# Side-chain requirements of a minibinder against a Caudoviricetes tail terminator

The target is a tail terminator from Caudoviricetes: MGYNVEATAVEVTIPAAKLPEALAALKALNQRDDLKTGGSSTGEKWFAWMDPDYDKNLHTVEDIMQEVGFQDNEMTAEGFRLGWYDSKTGGEEHFLRALAPFVDEGSYVEWEGEDRAKWRNVFRGGEMLTQTGTVTYEED

The starting design is a 68-residue minibinder: RLTREEAERLFEEHAGHGMSGLFYILIQLSRSHLPEEERGRVYQIFERLPDDEEEAFVRALADAVFAQ

Backbone model:
């Protein structure tokens, strides 16, 4: 049982010069047990469907975001471009928020949930803002 | 490190707790029997499975790692 979400539009980029700090922020997120929804009876916590040790076992922003669920991410000499997402929801919001200080101004992701809910993440001033969407129909 | 008997106990204790229980078993099998660089791929496969195929996948991995 899970809730599927799809990124219906993705325009998120990180300049190459900021990637080391972005990577460190993503790795530091693994200390935030309060954000995690997975866990064992012995108290260990993890982000859903992610390696509990991703901060030790993954070495690039691209690899971490791929494990989060973003596919076809691009890494070039100019930087990182986030790819598409169409999978069960987990901790993706927290990873995107952790990237916010490093993402190019005006970047965004538009989302649709399996129940047709719509929302958008917009990156401004080093922060991630979330906007709620609604559907309207025009009459002829 | 994880033995077949221990894995059987994990299934007995956790398989009835939906995806969370199955993922916990998957983590234990993977940490014990898979190289670090392969674990993420196995987790991504699990996450994308239809709900009715998740348990079969984890049991198949267990069978594979304990087959000699």
């Amino acid at each position: 049982m899970g809730y599927n979400v799809e990124a219906t539009a993705v325009e998120v980029t990180i300049p190459a010069a900021k990637l080391p700090e972005a990577l460190a922020a993503l790795k530091a997120l693994n200390q935030r047990d309060d954000l995690k929804t997975g866990g064992s009876s012995t108290g260990e916590k993890w982000f859903a469907w992610m390696d509990p040790d991703y901060d030790k076992n993954l070495h690039t922003v691209e690899d971490i975001m791929q494990e989060v669920g973003f596919q076809d991410n691009e890494m070039t000499a100019e930087g990182f471009r986030l790819g598409w997402y169409d999978s069960k929801t987990g901790g993706e919001e927290h990873f995107l928020r952790a990237l916010a200080p490093f993402v190019d101004e005006g970047s965004y992701v538009e989302w649709e949930g399996e129940d047709r809910a719509k929302w958008r993440n917009v990156f401004r001033g080093g922060e991630m803002l979330t906007q709620t969407g609604t559907v309207t129909y025009e009459e002829d | 490190r994880l033995t077949r008997e221990e894995a059987e106990r994990l299934f007995e204790e956790h398989a009835g707790h939906g995806m969370s229980g199955l993922f916990y078993i998957l983590i234990q099998l993977s940490r014990s029997h898979l190289p670090e660089e392969e674990r993420g791929r196995v987790y991504q496969i699990f996450e994308r499975l239809p709900d009715d195929e998740e348990e079969a996948f984890v049991r198949a991995l267990a069978d594979a790692v304990f087959a000699q």

The site centres on target W46, in a strand, and the loop from W49 to D53, with Q66, E67, S87 and K88 among the flanking residues. The binder meets it through helices 2 and 3. All structures here are modelled, and every stated effect on binding comes from calculation rather than experiment. Each trial makes one or more swaps in the incumbent, the best design so far, and is compared with it.

## 1. Y43N

Binder Y43, in helix 3, rests against target M50 and D51. With asparagine there, computed binding goes down. No reliable pose emerges, but the shorter side chain probably cannot cover the loop as the ring does.

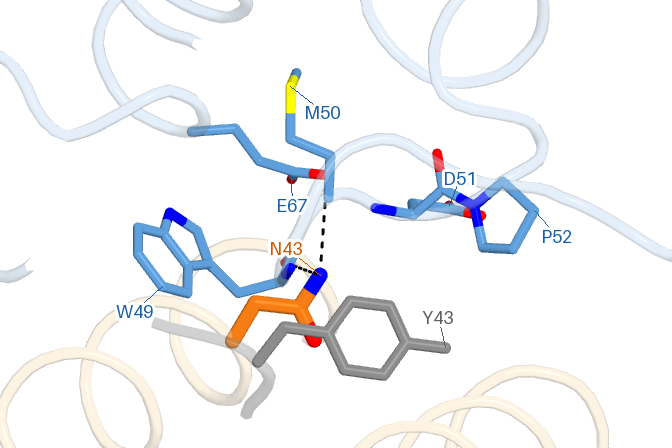
Y43N beside target M50 and D51, with the old side chain gray, the new one orange and target residues blue. Only one of the repeated predictions is pictured each time, with dashes for its possible hydrogen bonds; the text counts only contacts that most of the models share.

## 2. M19Y, Q44R and D51F

Binder M19 touches target W49 and K88, binder Q44 hydrogen-bonds to the target's Q66 backbone, and binder D51 grazes target M1 and K88. The variant is a poorer predicted binder. Its placement is uncertain, and the three effects cannot be separated.

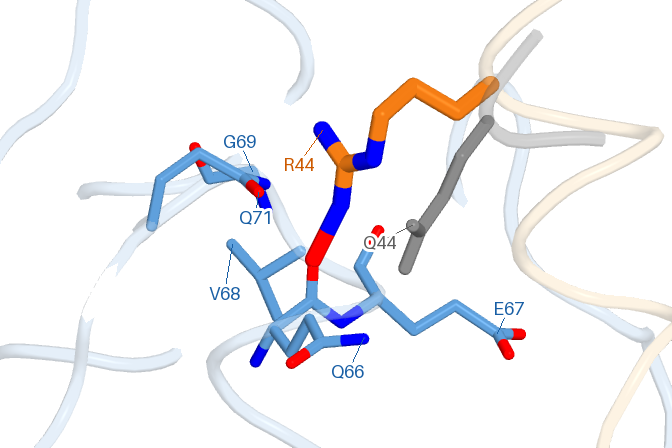
Q44R near target Q66, E67 and V68.

## 3. I27T, E36L and Q44Y

Binder I27 lies against target W46 and P52, while binder E36 meets target N57 and binder Q44 meets target Q66 and E67. Predicted affinity is lower after these swaps. Reduced nonpolar contact at position 27 may contribute, though no dependable model shows it.

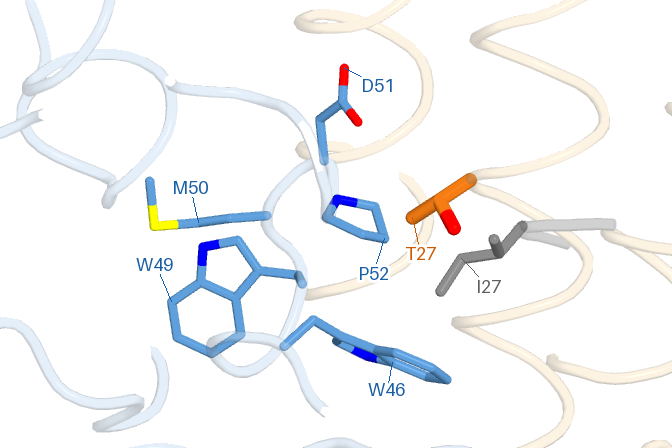
I27T beside target W46 and P52.

## 4. F23I

Binder F23, in helix 2, contacts target W46 and W49. Isoleucine is predicted to be harmful. The complex is unresolved, but a smaller, branched side chain plausibly spans two tryptophans less well than a flat ring.

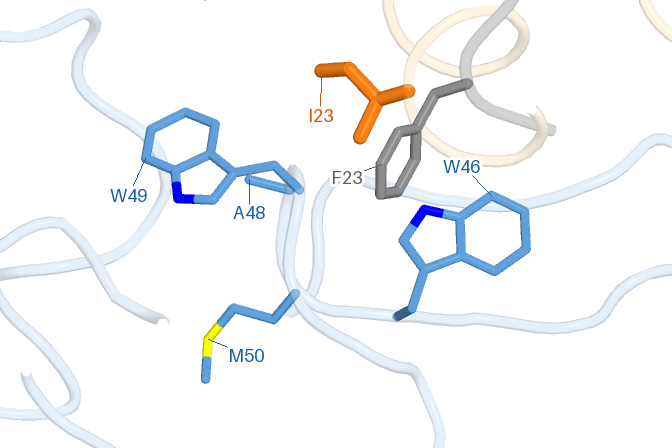
F23I with target W46 and W49.

## 5. E47K

Binder E47, in helix 3, leans on target W49 and hydrogen-bonds with S87 and K88. Computed binding goes up with lysine, and this variant becomes the incumbent.

K47 keeps those partners and adds hydrogen bonds to target Y85 and the V68 backbone. Elsewhere, binder Y43 gains a hydrogen bond to target D51, and binder E54 a salt bridge to target K88. The likely advantage is that lysine's amine can donate to hydroxyl and carbonyl oxygens, whereas a carboxylate only accepts hydrogen bonds.

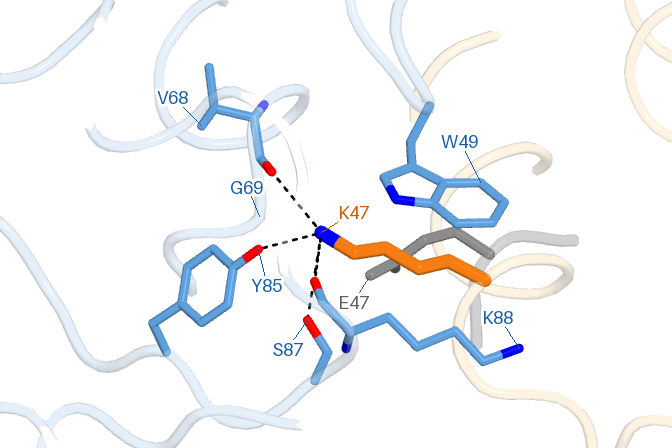
E47K among target W49, V68, Y85, S87 and K88.

## 6. R31H, G40H and F46Y

Binder R31 forms salt bridges with target E44 and D53, binder G40 brushes target E67, and binder F46 contacts target W49. Predicted affinity is far lower, with no settled pose. Histidine, shorter than arginine and mostly neutral, would struggle to keep both bridges, although the other swaps may also matter.

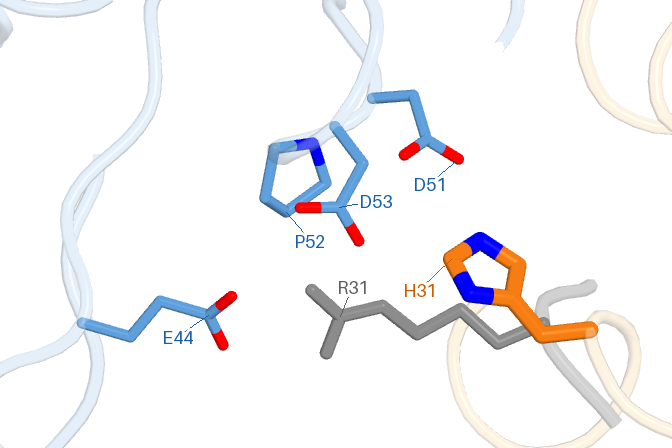
R31H laid onto the incumbent's pose, near target E44 and D53.

## 7. E36P, Q44E and F46Y

Binder E36 and F46 touch target N57 and W49 respectively, and binder Q44 now bonds to the target's E67 backbone. Together the swaps are predicted to be very harmful. The geometry is uncertain, but glutamate at position 44 would lose a hydrogen-bond donor and bring negative charge near target E67.

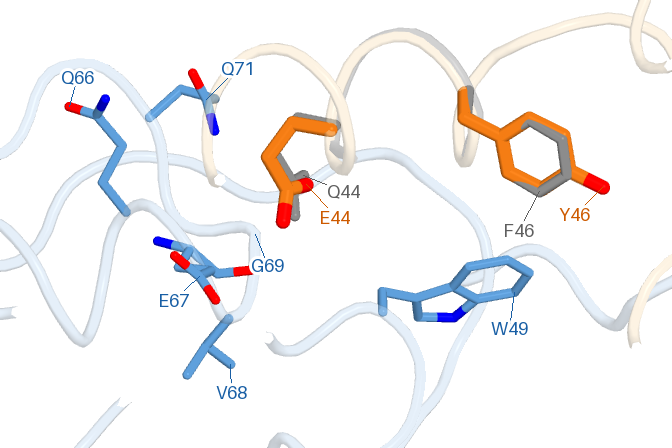
Q44E and F46Y superimposed on the incumbent's pose, by target W49 and E67.

## 8. S20D, Y24L and E36P

Binder S20 has no steady partner, binder Y24 lies on target S40 and W46, and binder E36 touches target N57. The result is a better predicted binder, and all three swaps are carried forward.

L24 and P36 keep their predecessors' partners, while D20 makes no lasting contact. Binder R39 gains a salt bridge to target D51, and binder D51 loses one to target K88. These contacts do not clearly explain the gain.

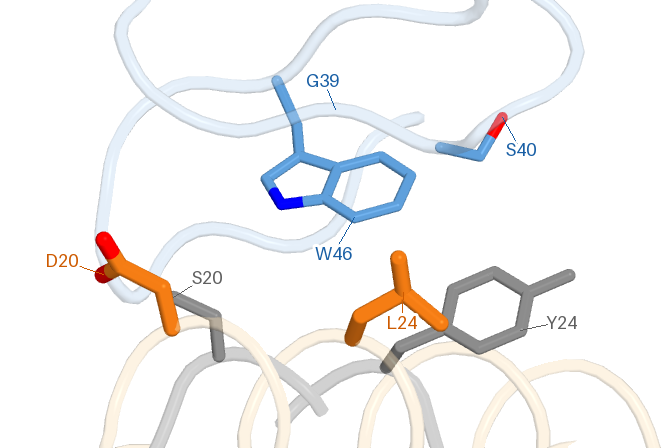
Y24L and S20D near target G39, S40 and W46.

## 9. Y43F, L49G and D51G

Binder Y43 covers target W49, M50 and D51, hydrogen-bonding to the last. The binder's L49 backbone bonds to target K88, and binder D51 touches target M1. Computed binding drops sharply, leaving no trustworthy pose. The missing hydroxyl or the flexibility of two glycines could be responsible.

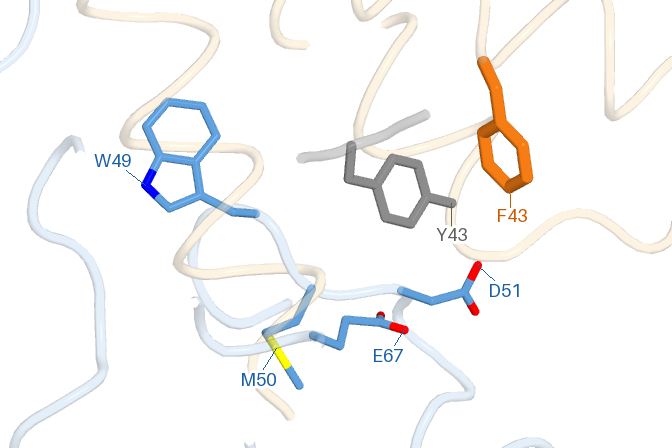
Y43F placed on the incumbent's pose, beside target M50 and D51.

## 10. Y43W

This swap alone replaces the tyrosine bonded to target D51. The variant is a much poorer predicted binder and cannot be placed reliably. Taken with Y43N, this suggests that the loop suits tyrosine's particular size and hydroxyl position.

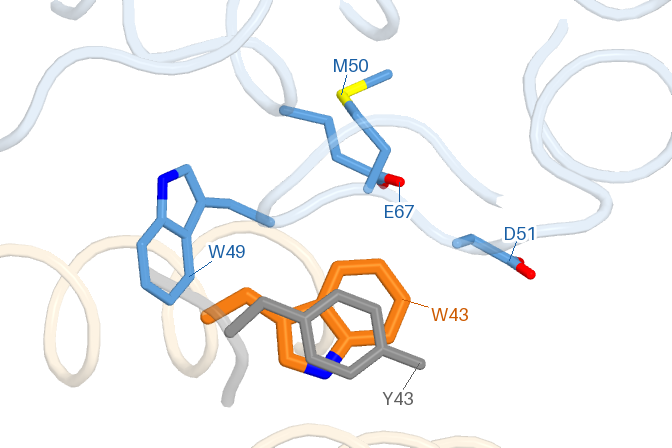
Y43W against target W49, M50 and D51.

## 11. Q44H, F46M and K47F

Binder Q44 bonds to target E67, binder F46 touches target W49, and binder K47 bonds to target V68, Y85, S87 and K88. Predicted affinity is much lower. New contacts cannot be assigned, but phenylalanine's inability to make lysine's side-chain hydrogen bonds is a plausible factor.

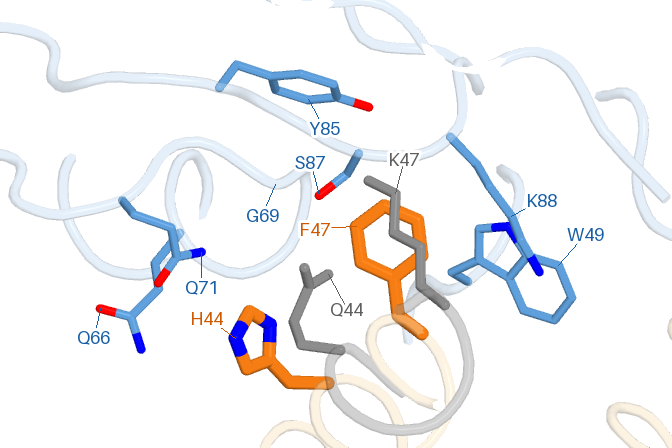
K47F and Q44H with target W49, Q66, Y85 and K88.

## 12. M19W, I27F and R31L

Binder M19 contacts target M1, G2, W49 and K88. Binder I27 and R31 share target P52, and the arginine pairs with target E44 and D53. Computed binding falls steeply, without a clear pose. Larger rings may crowd the interface, and leucine cannot form salt bridges.

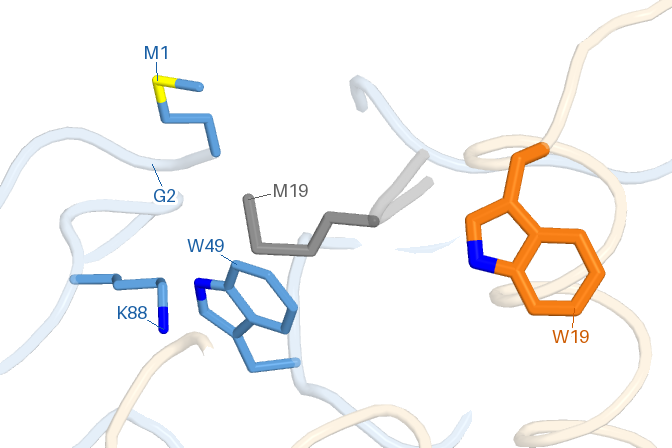
M19W overlaid on the incumbent's pose, near target M1, W49 and K88.

## 13. I27V, R31D and F46I

Binder I27 and F46 contact target W46 and W49 respectively, while binder R31 faces target E44 and D53. The combination is predicted to be strongly harmful. No firm model results, but aspartate facing two acidic residues is probably repelled, and the smaller hydrophobic side chains may pack less fully.

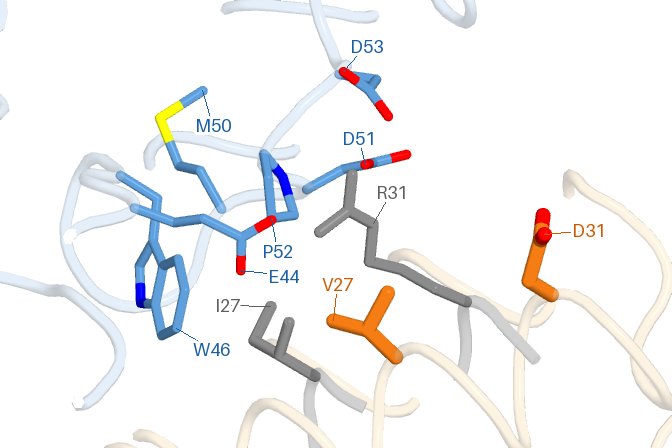
I27V and R31D by target E44, W46, P52 and D53.

## 14. I27K

Binder I27 sits against target W46 and P52. With lysine, predicted affinity is far lower. Although the pose is undetermined, the cost of burying a charge against two nonpolar rings is a likely cause.

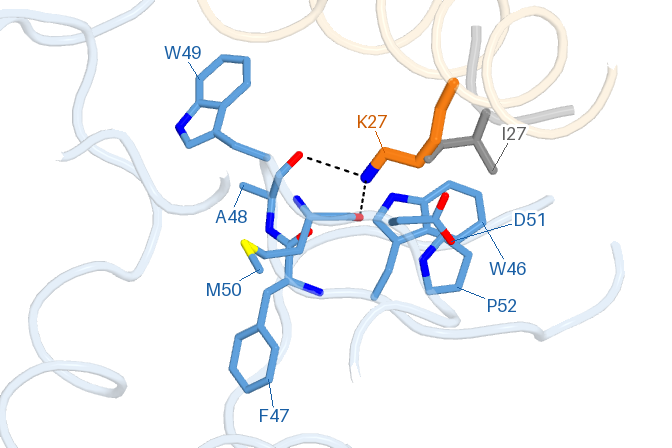
I27K next to target W46 and P52.

## 15. F23L, I27Q and K47Y

Binder F23 and I27 share target W46, and binder K47 bonds to target V68, Y85, S87 and K88. This variant is a far poorer predicted binder, with no credible placement. It may disturb both the hydrophobic centre and the neighbouring hydrogen bonds.

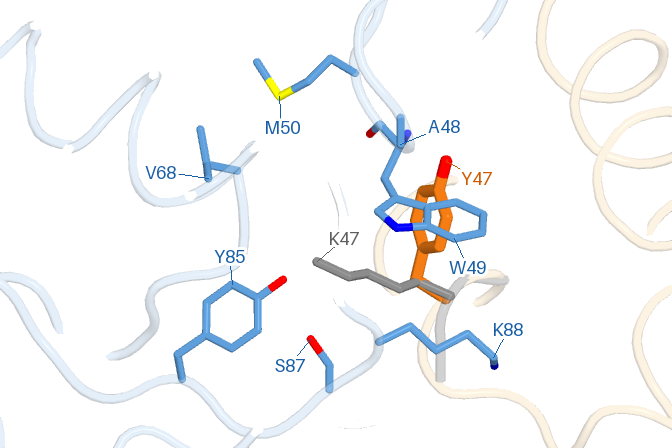
K47Y laid onto the incumbent's pose, among target W49, V68 and Y85.

## 16. M19S, I27H and Y43F

Binder M19 reaches target M1, G2, W49 and K88, binder I27 meets target W46 and P52, and binder Y43 bonds to target D51. Computed binding goes down markedly.

S19 bonds to the target's M1 backbone but leaves G2 and K88. H27 keeps the same partners, F43 loses the hydrogen bond, and binder K47 no longer bonds to target S87. Several losses probably add up.

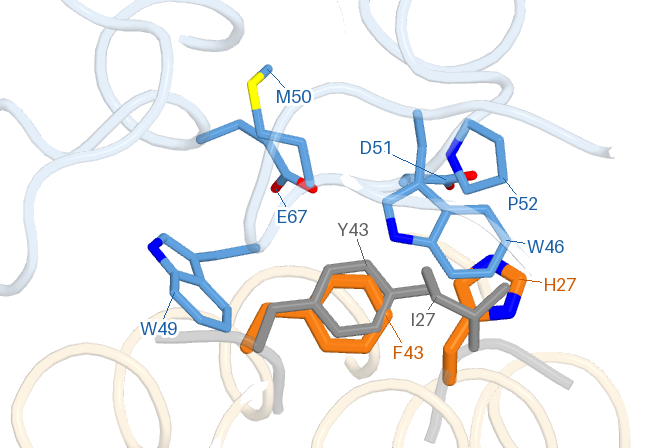
Y43F and I27H with target W46, M50, D51 and P52.

## 17. P36N, Q44Y and D51T

Binder P36, Q44 and D51 contact target N57, E67 and M1 respectively. The swaps are predicted to be very harmful, and no reliable structure explains why. Every variant altering position 44 has fared worse, though always with other swaps present.

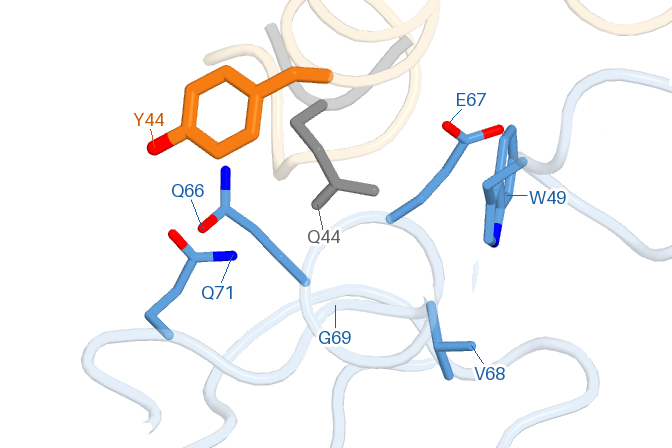
Q44Y superimposed on the incumbent's pose, near target Q66 and E67.

## 18. H17E, M19D and L24Y

Binder H17, in a loop, has no steady partner. Binder M19 touches target M1, G2, W49 and K88, and binder L24 touches target S40 and W46. Predicted affinity is higher, making this the incumbent.

E17 hydrogen-bonds to target S41, the restored Y24 also reaches target T42, and D19 has no lasting contact. Binder D20 now settles on target G38 and G39, bonding to the latter's backbone. This closer engagement may outweigh the losses, which include the bridge from binder R39 to target D51, but no single swap can be credited.

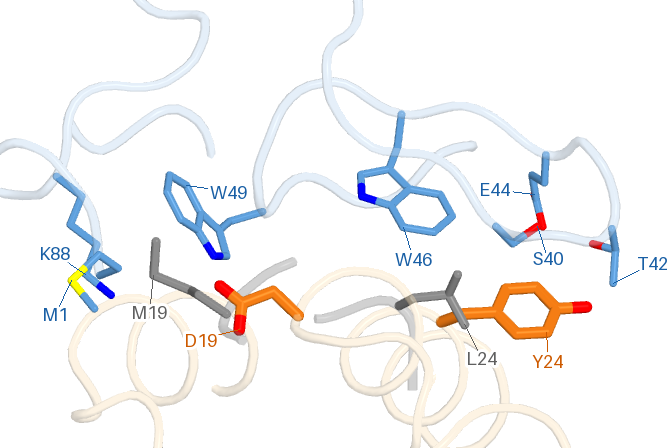
L24Y and M19D with target S40, T42, W46 and K88.

## 19. D20E

Binder D20 contacts target G38, G39 and W46 and bonds to the G39 backbone. Lengthening it by one methylene sends computed binding far down. E20 only grazes target T37, and binder E17 and Y24 lose target S41 and T42 respectively. A new salt bridge from binder D19 to target K88 does not compensate. Since charge is unchanged, side-chain length is the likely cause.

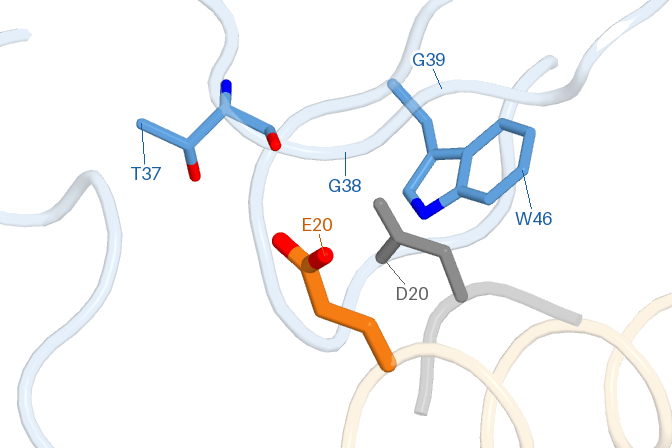
D20E beside target T37, G38, G39 and W46.

## The resulting design and the target's preferences

The best design, from trial 18, carries H17E, M19D, S20D, E36P and E47K: RLTREEAERLFEEHAGEGDDGLFYILIQLSRSHLPPEERGRVYQIFKRLPDDEEEAFVRALADAVFAQ

It is a far better predicted binder than the start, and its interface is modelled with confidence.

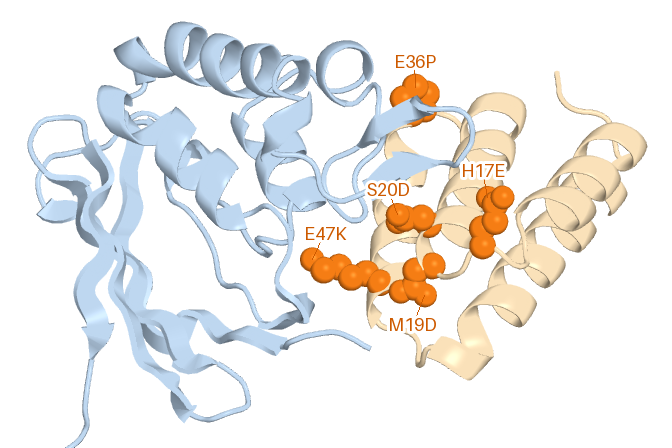
The final complex, with the target pale blue, the binder pale orange and side chains that differ from the start as orange spheres.

The predictions favor a hydrophobic centre, with binder F23, I27 and F46 covering target W46, W49 and P52. Single swaps support phenylalanine at 23 and a nonpolar side chain at 27, while position 46 is never tested alone. Position 24 appears to accept leucine or tyrosine.

Around this centre, they favor polar groups of the right reach: tyrosine at 43 for target D51, lysine at 47 for target V68, Y85 and K88, and aspartate at 20 for the target's G39 backbone. Combined swaps give less direct support for arginine at 31 facing target E44 and D53, glutamine at 44 by target E67, and glutamate at 17 by target S41.

The changes to avoid in the binder, on these predictions, are removing the ring at 23, placing a charge at 27, shrinking or enlarging Y43, and lengthening D20.